Trial notes on a minibinder for a bacterial VWFA domain-containing protein

The target is a VWFA domain-containing protein from Bacteria.

Target sequence: MPILDPNDNLRTHKIAGSRYGFSGTRVDQLGASEWTLVAVAADVSGSVQPFVREIEGVIASTVQACRLSPRSDHLMLRVVAFDGALHEVHGFKPLAEARPDDYRGALSAGGLTALYDAAHNAVSATVQYGEALTARGMAVNAILFVITDGGDNASTEGPAAVAEAVRRAVRSEALESVLTVLVGVNVTDPAIGGYLTDLSTQAGFDHYLELGDADARTLAGLADFVSRSIAAQSIVLGTGGPSALLVP

Starting binder, the first template: MSARRRDRDRKFLRLLRSKGSRSEDSEDLYDELFLEAFALYMEISSELMRIMRKRGVSSEDIREFQREFNKEFREFMDAFREAYEELEEEDDRR

Every structure and every verdict on binding below is computed from a modelled interface, and nothing here has been measured.

The first trial makes one replacement in the middle of the binder's helix 2, Arg53→Tyr. In this trial, the replacement is predicted to render the binder far less sticky toward the target. In the template, Arg53 forms a salt bridge with the target's Glu176, hydrogen-bonds to the backbone of Val236 and packs against Gly238. With Tyr53 the model no longer settles on a trustworthy placement for the binder. A likely reason is charge: tyrosine is neutral and cannot replace arginine's salt bridge to an acidic residue. The template stays as it was.

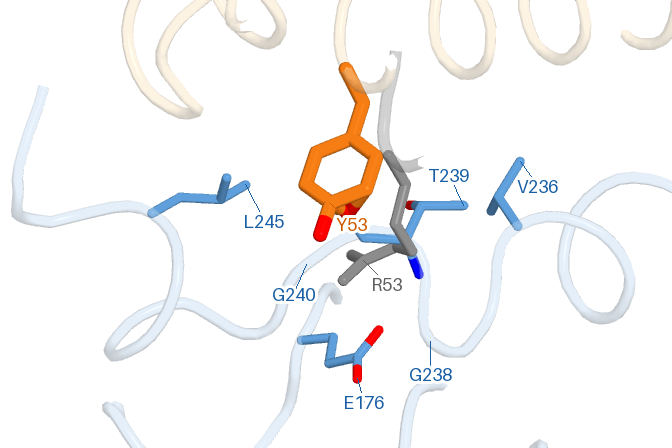
Close-up of Arg53→Tyr, old side chain gray and new one orange, with the target's Glu176, Val236 and Gly238 among the residues in blue. Here and below, any dashes link polar atoms that lie close in one sampled model; the text goes by what most predictions agree on, which may be fewer bonds.

The next trial stays on helix 2 with Met42→Ile. Met42→Ile: predicted binding improves over the template. Met42 packs only against the target's Ser229. Ile42 packs against Leu179, His207, Phe225 and Ser229, and nearby the binder's Phe73 gains a contact with His207, while Ala39 gives up one with Arg228. The gain probably comes from a greasy, branched side chain meeting more of a largely nonpolar patch. Ile42 is carried forward in the new template.

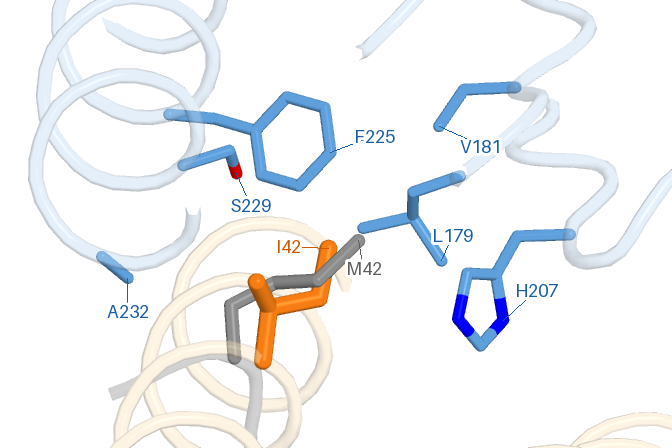
Close-up of Met42→Ile, with the target's Leu179, His207, Phe225 and Ser229 among the residues drawn.

One turn earlier on the same helix, the trial is Phe38→Arg. Re: Phe38→Arg on this binder, it is predicted to bind the target much more loosely. Phe38 packs against the target's His207, Tyr208, Leu209 and Phe225. With Arg38 the modelled complex loses any dependable arrangement, so no new contacts can be read. Placing a positive charge among mostly aromatic and greasy neighbors, with no acidic partner among them, is the probable fault. The template is unchanged.

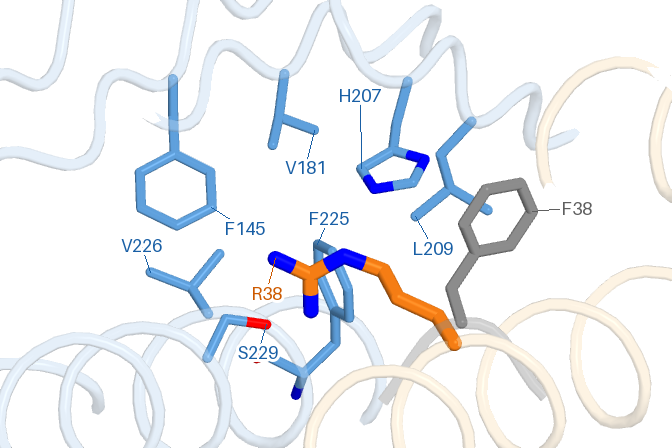
Close-up of Phe38→Arg, the variant laid onto the earlier design's pose, with the target's His207, Leu209 and Phe225 among the residues drawn.

Attention moves to helix 3 and Lys71→Ala. Engineered into the template, this replacement is predicted to preserve binding to the target. Neither Lys71 nor Ala71 has a steady contact with the target, which fits the level result. The one recorded change is at the binder's Arg74, which loses a hydrogen bond to the target's Thr201, apparently at little cost. Lys71 stays in the template.

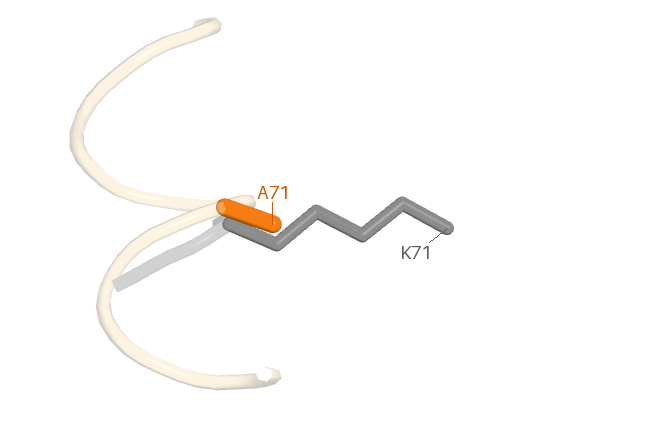
Close-up of Lys71→Ala, where no target residue is close enough to be drawn.

This trial combines three replacements: Arg53→Met on helix 2, with Gln66→His and Phe73→Pro on helix 3. Honestly, the triple mutant looks like a large step backward in the predictions. In the template, Arg53 bridges to the target's Glu176, hydrogen-bonds to the backbone of Val236 and Leu237 and packs on both; Phe73 packs on His207; Gln66 only grazes Ser177, Val178 and Leu179. None of these contacts survives in a reliable model. Methionine lacks arginine's charge, and proline tends to disrupt helices, so either could contribute, but the trial cannot separate them. The template stays.

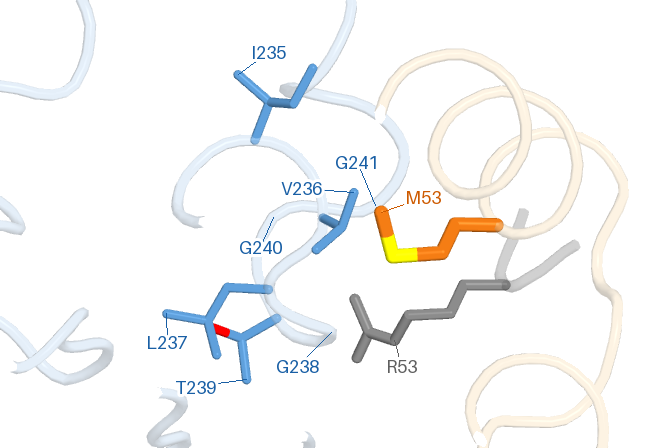
Close-up of Arg53→Met, with the target's Val236, Leu237 and Gly238 among the residues drawn.

Another triple follows: Ala39→Val on helix 2, with Gln66→Gly and Arg74→Gln on helix 3. In this trial, the set is predicted to render the binder far less sticky toward the target. Ala39 packs on the target's Phe225, and Gln66 makes only glancing contact. Arg74 hydrogen-bonds to Ser200 and Thr201 and to the backbone of Thr197 and Phe205. With all three changed, the model finds no placement it can trust. Glycine makes helices more flexible, which may matter, but no single replacement can be blamed. The template is kept.

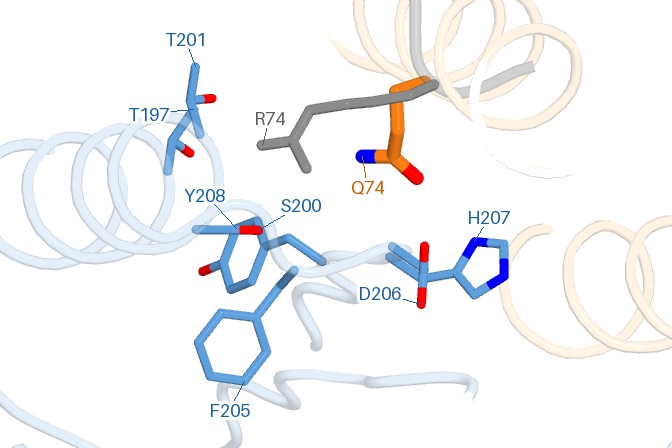
Close-up of Arg74→Gln, with the target's Thr197, Ser200, Thr201 and Phe205 among the residues drawn.

Position 74 is now changed alone, Arg74→Lys. Arg74→Lys: predicted binding holds steady versus the template. Of arginine's several hydrogen bonds, Lys74 keeps only the one to the target's Thr201, and the packing on Ser200 goes too. Lysine preserves the positive charge, which may be enough here; in any case, the lost hydrogen bonds seem to count for little. Arg74 remains in the template.

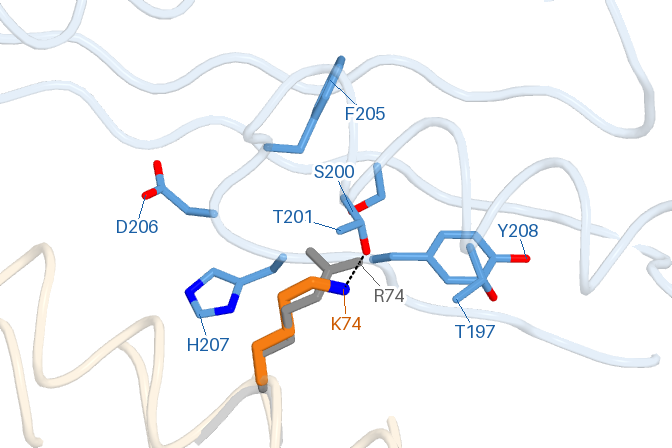
Close-up of Arg74→Lys, with the target's Thr197, Ser200, Thr201 and Phe205 among the residues drawn.

Back on helix 2, the trial is Phe38→Tyr. Re: Phe38→Tyr on this binder, it is predicted to bind the target just like the template. Tyr38 still packs on the target's His207, Leu209 and Phe225, and it trades packing on Tyr208 for a hydrogen bond to that residue's backbone. The binder's Phe73 loses its contact with His207. Tyrosine keeps the aromatic ring, which plausibly explains why this position accepts it but not arginine. Phe38 stays for now.

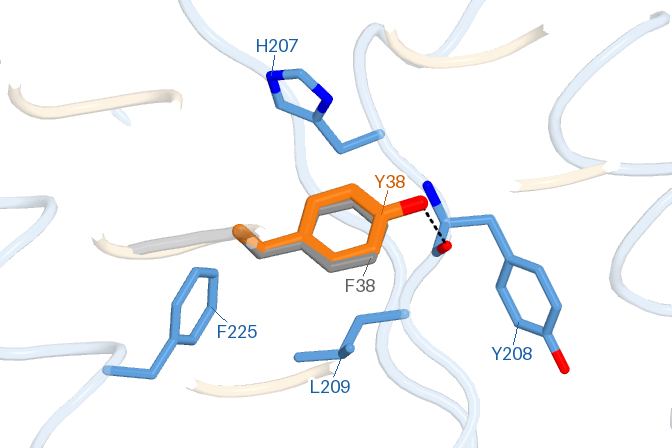
Close-up of Phe38→Tyr, with the target's His207, Tyr208, Leu209 and Phe225 drawn.

Three replacements come together here: Glu27→Gln and Phe38→Thr on helix 2, and Ser59→Arg on helix 3. Engineered into the template, they are predicted to tighten binding to the target. Gln27 makes only a faint contact with the target's Gly212, where Glu27 had none that was steady. Thr38 gives up Tyr208 but still packs on His207, Leu209 and Phe225. The largest change in contacts is at position 59: Ser59 has no steady contact, while Arg59 hydrogen-bonds to the backbone of Glu173 and Leu175 and packs on Glu176. Arginine's long, positive side chain suits that acidic stretch, so it may drive the gain, though the trial does not isolate it. Asn70 loses its packing on His207. All three replacements enter the new template.

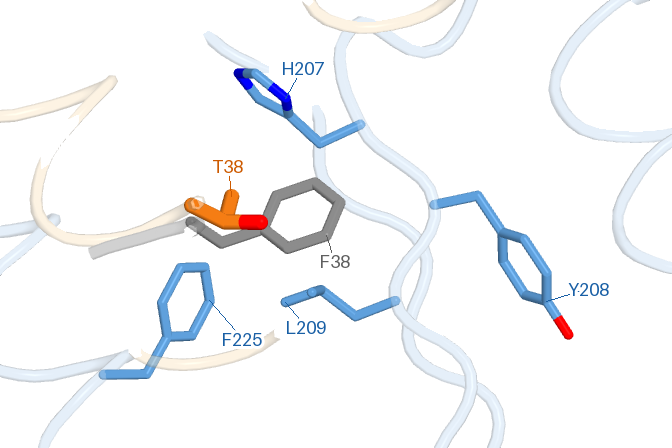
Close-up of Phe38→Thr, with the target's His207, Tyr208, Leu209 and Phe225 drawn.

A small change follows on helix 2, Glu43→Asp. Honestly, the Glu43→Asp mutant looks like a step backward in the predictions. Glu43 packs on the target's Arg228 and forms a salt bridge with it. Asp43 loses both and merely grazes Ala232. Further along the helix, Arg50 and Arg53 also lose some contacts with Val236 and Leu237. Aspartate has the same charge on a shorter side chain, so reach is the likely problem. Glu43 stays.

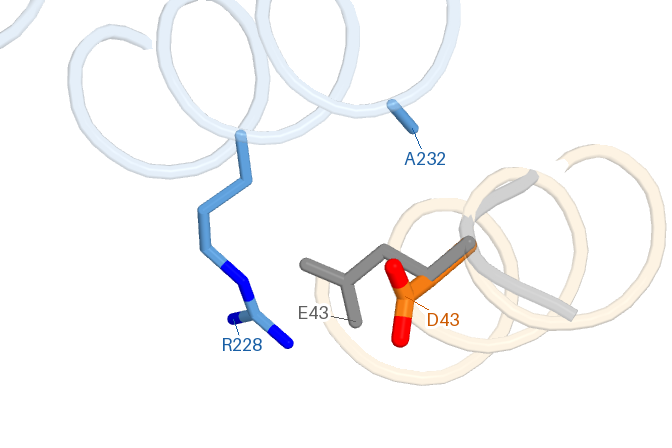
Close-up of Glu43→Asp, with the target's Arg228 and Ala232 drawn.

Position 74 returns with its charge reversed, Arg74→Asp. In this trial, the replacement is predicted to leave the binder no more or less sticky toward the target. Arg74's hydrogen bonds to the target's Ser200, Thr201 and the backbone of Phe205 disappear, and Asp74 has only weak contact with Asp206 and His207. The contacts alone would suggest a loss, and they do not explain why none is predicted. Since Lys74 also held level, this position looks permissive. The template keeps Arg74.

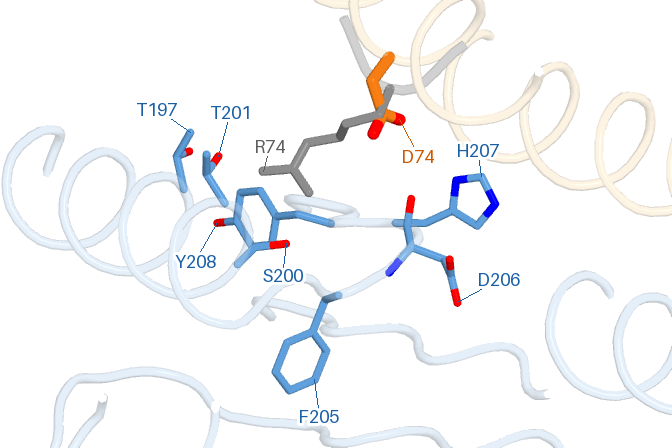
Close-up of Arg74→Asp, with the target's Ser200, Thr201, Phe205 and Asp206 among the residues drawn.

The next set is Ile42→Leu and Ser46→Trp on helix 2, with Asn70→Arg on helix 3. Ile42→Leu, Ser46→Trp and Asn70→Arg: predicted binding deteriorates sharply versus the template. There, Ile42 packs on the target's Leu179, His207, Phe225 and Ser229; Ser46 packs on Ala232 and hydrogen-bonds to its backbone; Asn70 hydrogen-bonds to Asp206. The changed binder has no dependable modelled pose. Tryptophan is far bulkier than serine and may not fit, but the three effects cannot be told apart. The template stands.

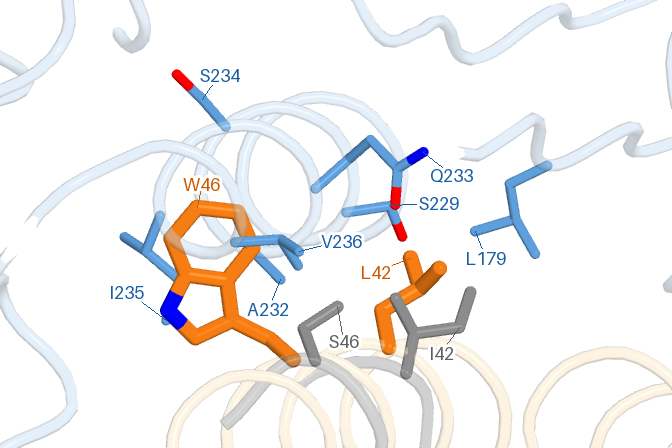
Close-up of Ser46→Trp and Ile42→Leu, the variant laid onto the earlier design's pose, with the target's Leu179, Ser229 and Ala232 among the residues drawn.

On helix 1, the trial is Asp7→Arg. Re: Asp7→Arg on this binder, it is predicted to bind the target just like the template. Neither side chain has a steady contact with the target, so even a reversal of charge has little to act on. Arg59's hydrogen bond to the backbone of Leu175 drops out of the model, without a visible penalty. Asp7 stays.

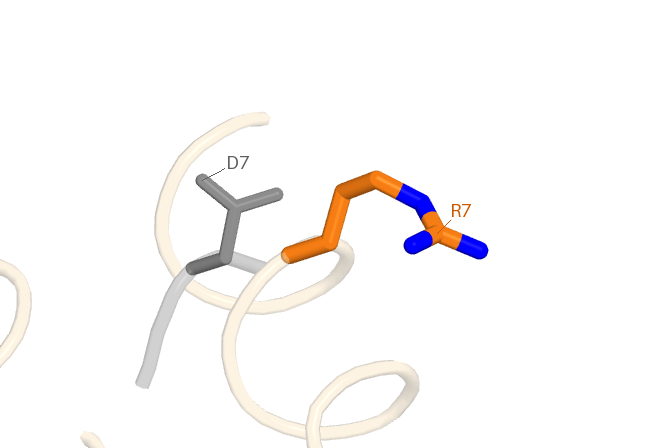
Close-up of Asp7→Arg, where no target residue is close enough to be drawn.

Helix 2 is next, with Glu47→Gln. Engineered into the template, this replacement is predicted to preserve binding to the target. Glu47 and Gln47 both make only slight contact with the target's Ile235. Removing a charge that has no partner there probably costs nothing. The hydrogen bond from Arg59 to the backbone of Leu175 is again missing, again without a predicted loss. Glu47 stays.

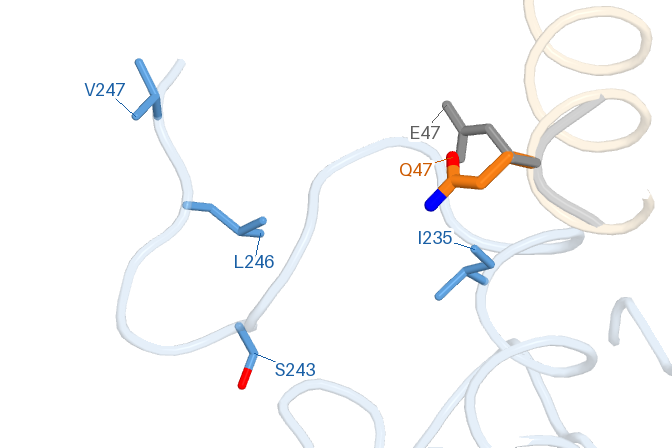
Close-up of Glu47→Gln, with the target's Ile235 and Leu246 among the residues drawn.

Three replacements are tried at once: Asp28→Gln and Thr38→Phe on helix 2, and Glu85→Arg on helix 3. Honestly, this triple mutant looks like a wash in the predictions. Asp28 sits near the like-charged Asp213 and Asp215 of the target but also bridges to Arg217; Gln28 instead hydrogen-bonds to Asp215. Phe38 regains packing on Tyr208. Arg85 turns a like-charge clash with Glu210 into a salt bridge. These contacts look favorable, yet no gain is predicted, and the contacts do not say why. The template keeps Asp28, Thr38 and Glu85.

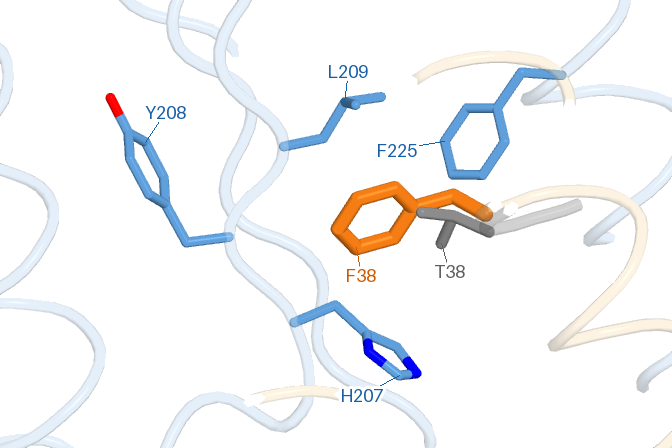
Close-up of Thr38→Phe, with the target's His207, Tyr208, Leu209 and Phe225 drawn.

Position 46 is now changed alone, Ser46→Ala. In this trial, the replacement is predicted to leave the binder no more or less sticky toward the target. Ser46's hydrogen bond to the backbone of the target's Ala232 is lost, while Ala46 packs on Ala232 and Ile235. A small nonpolar side chain suits those neighbors, which may offset the lost hydrogen bond. Ser46 stays in the template.

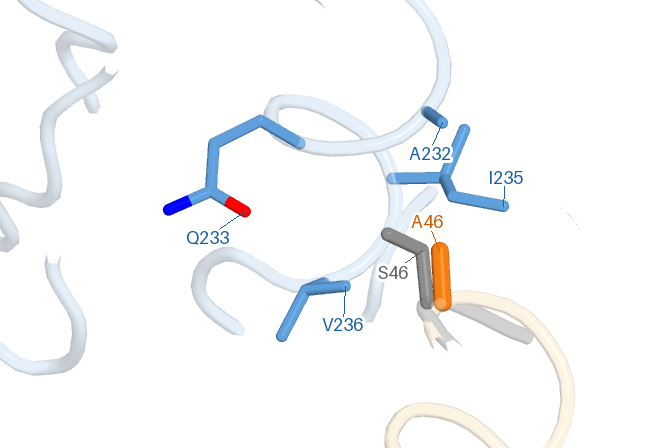
Close-up of Ser46→Ala, with the target's Ala232, Gln233, Ile235 and Val236 drawn.

The last trial is on helix 3, Arg81→Leu. Arg81→Leu: predicted binding holds steady versus the template. Arg81 only skims the target's Thr197, Tyr208 and Glu210, and Leu81 has no steady contact at all, so there was probably little to lose. Asp31 gains a hydrogen bond to the backbone of Asp213 and packing on Thr218, while Arg59 loses one to the backbone of Leu175. Arg81 stays.

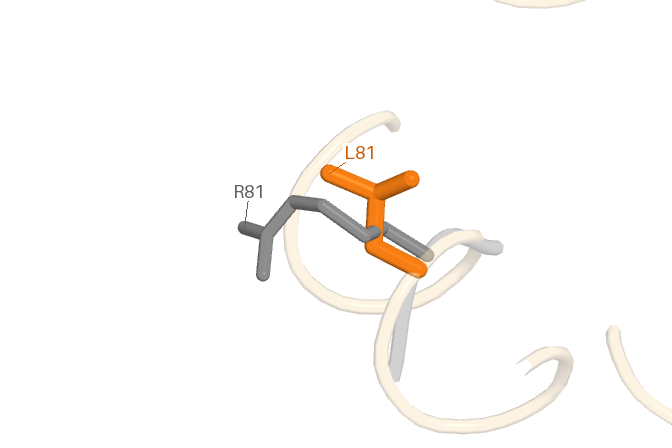
Close-up of Arg81→Leu, the old binder laid onto the new pose, where no target residue is close enough to be drawn.

The overall best is therefore the template formed when Glu27→Gln, Phe38→Thr and Ser59→Arg joined Met42→Ile. It is predicted to bind far better than the starting binder, with a confidently modelled interface.

Final binder: MSARRRDRDRKFLRLLRSKGSRSEDSQDLYDELFLEATALYIEISSELMRIMRKRGVSREDIREFQREFNKEFREFMDAFREAYEELEEEDDRR

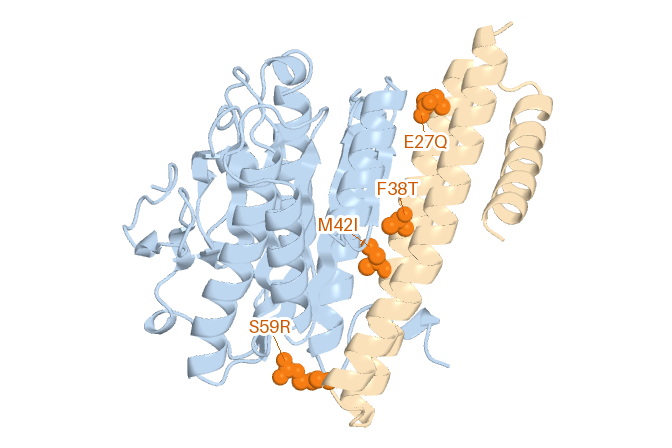
The whole final complex, target pale blue and binder pale orange, with the side chains that differ from the start shown as orange spheres.

What this target wants, as far as the predictions go, is a helix 2 that matches both greasy and charged patches. Position 42 favors isoleucine over methionine, against Leu179, His207 and Phe225; leucine was tried only in a failed group, so it remains unjudged. Position 38, beside the same patch, accepts phenylalanine or tyrosine, and threonine appears in the best design, but arginine there is strongly disfavored. Position 43 wants glutamate, long enough to pair with the target's Arg228, rather than aspartate. Position 53 wants arginine, facing Glu176 and the backbone near Val236: tyrosine fails alone, and methionine fails in company.

On helix 3, arginine at position 59 is a promising partner for the stretch from Glu173 to Glu176, though its benefit was never isolated. Position 74 tolerates lysine and even aspartate, so its hydrogen bonds look dispensable. Position 46 accepts serine or alanine, while tryptophan is a risk seen only in combination. The predictions favor spending changes where a side chain truly meets the target, since those at positions 7, 47, 71 and 81 made no difference. They also advise caution with proline or glycine in helix 3, though neither was tested alone.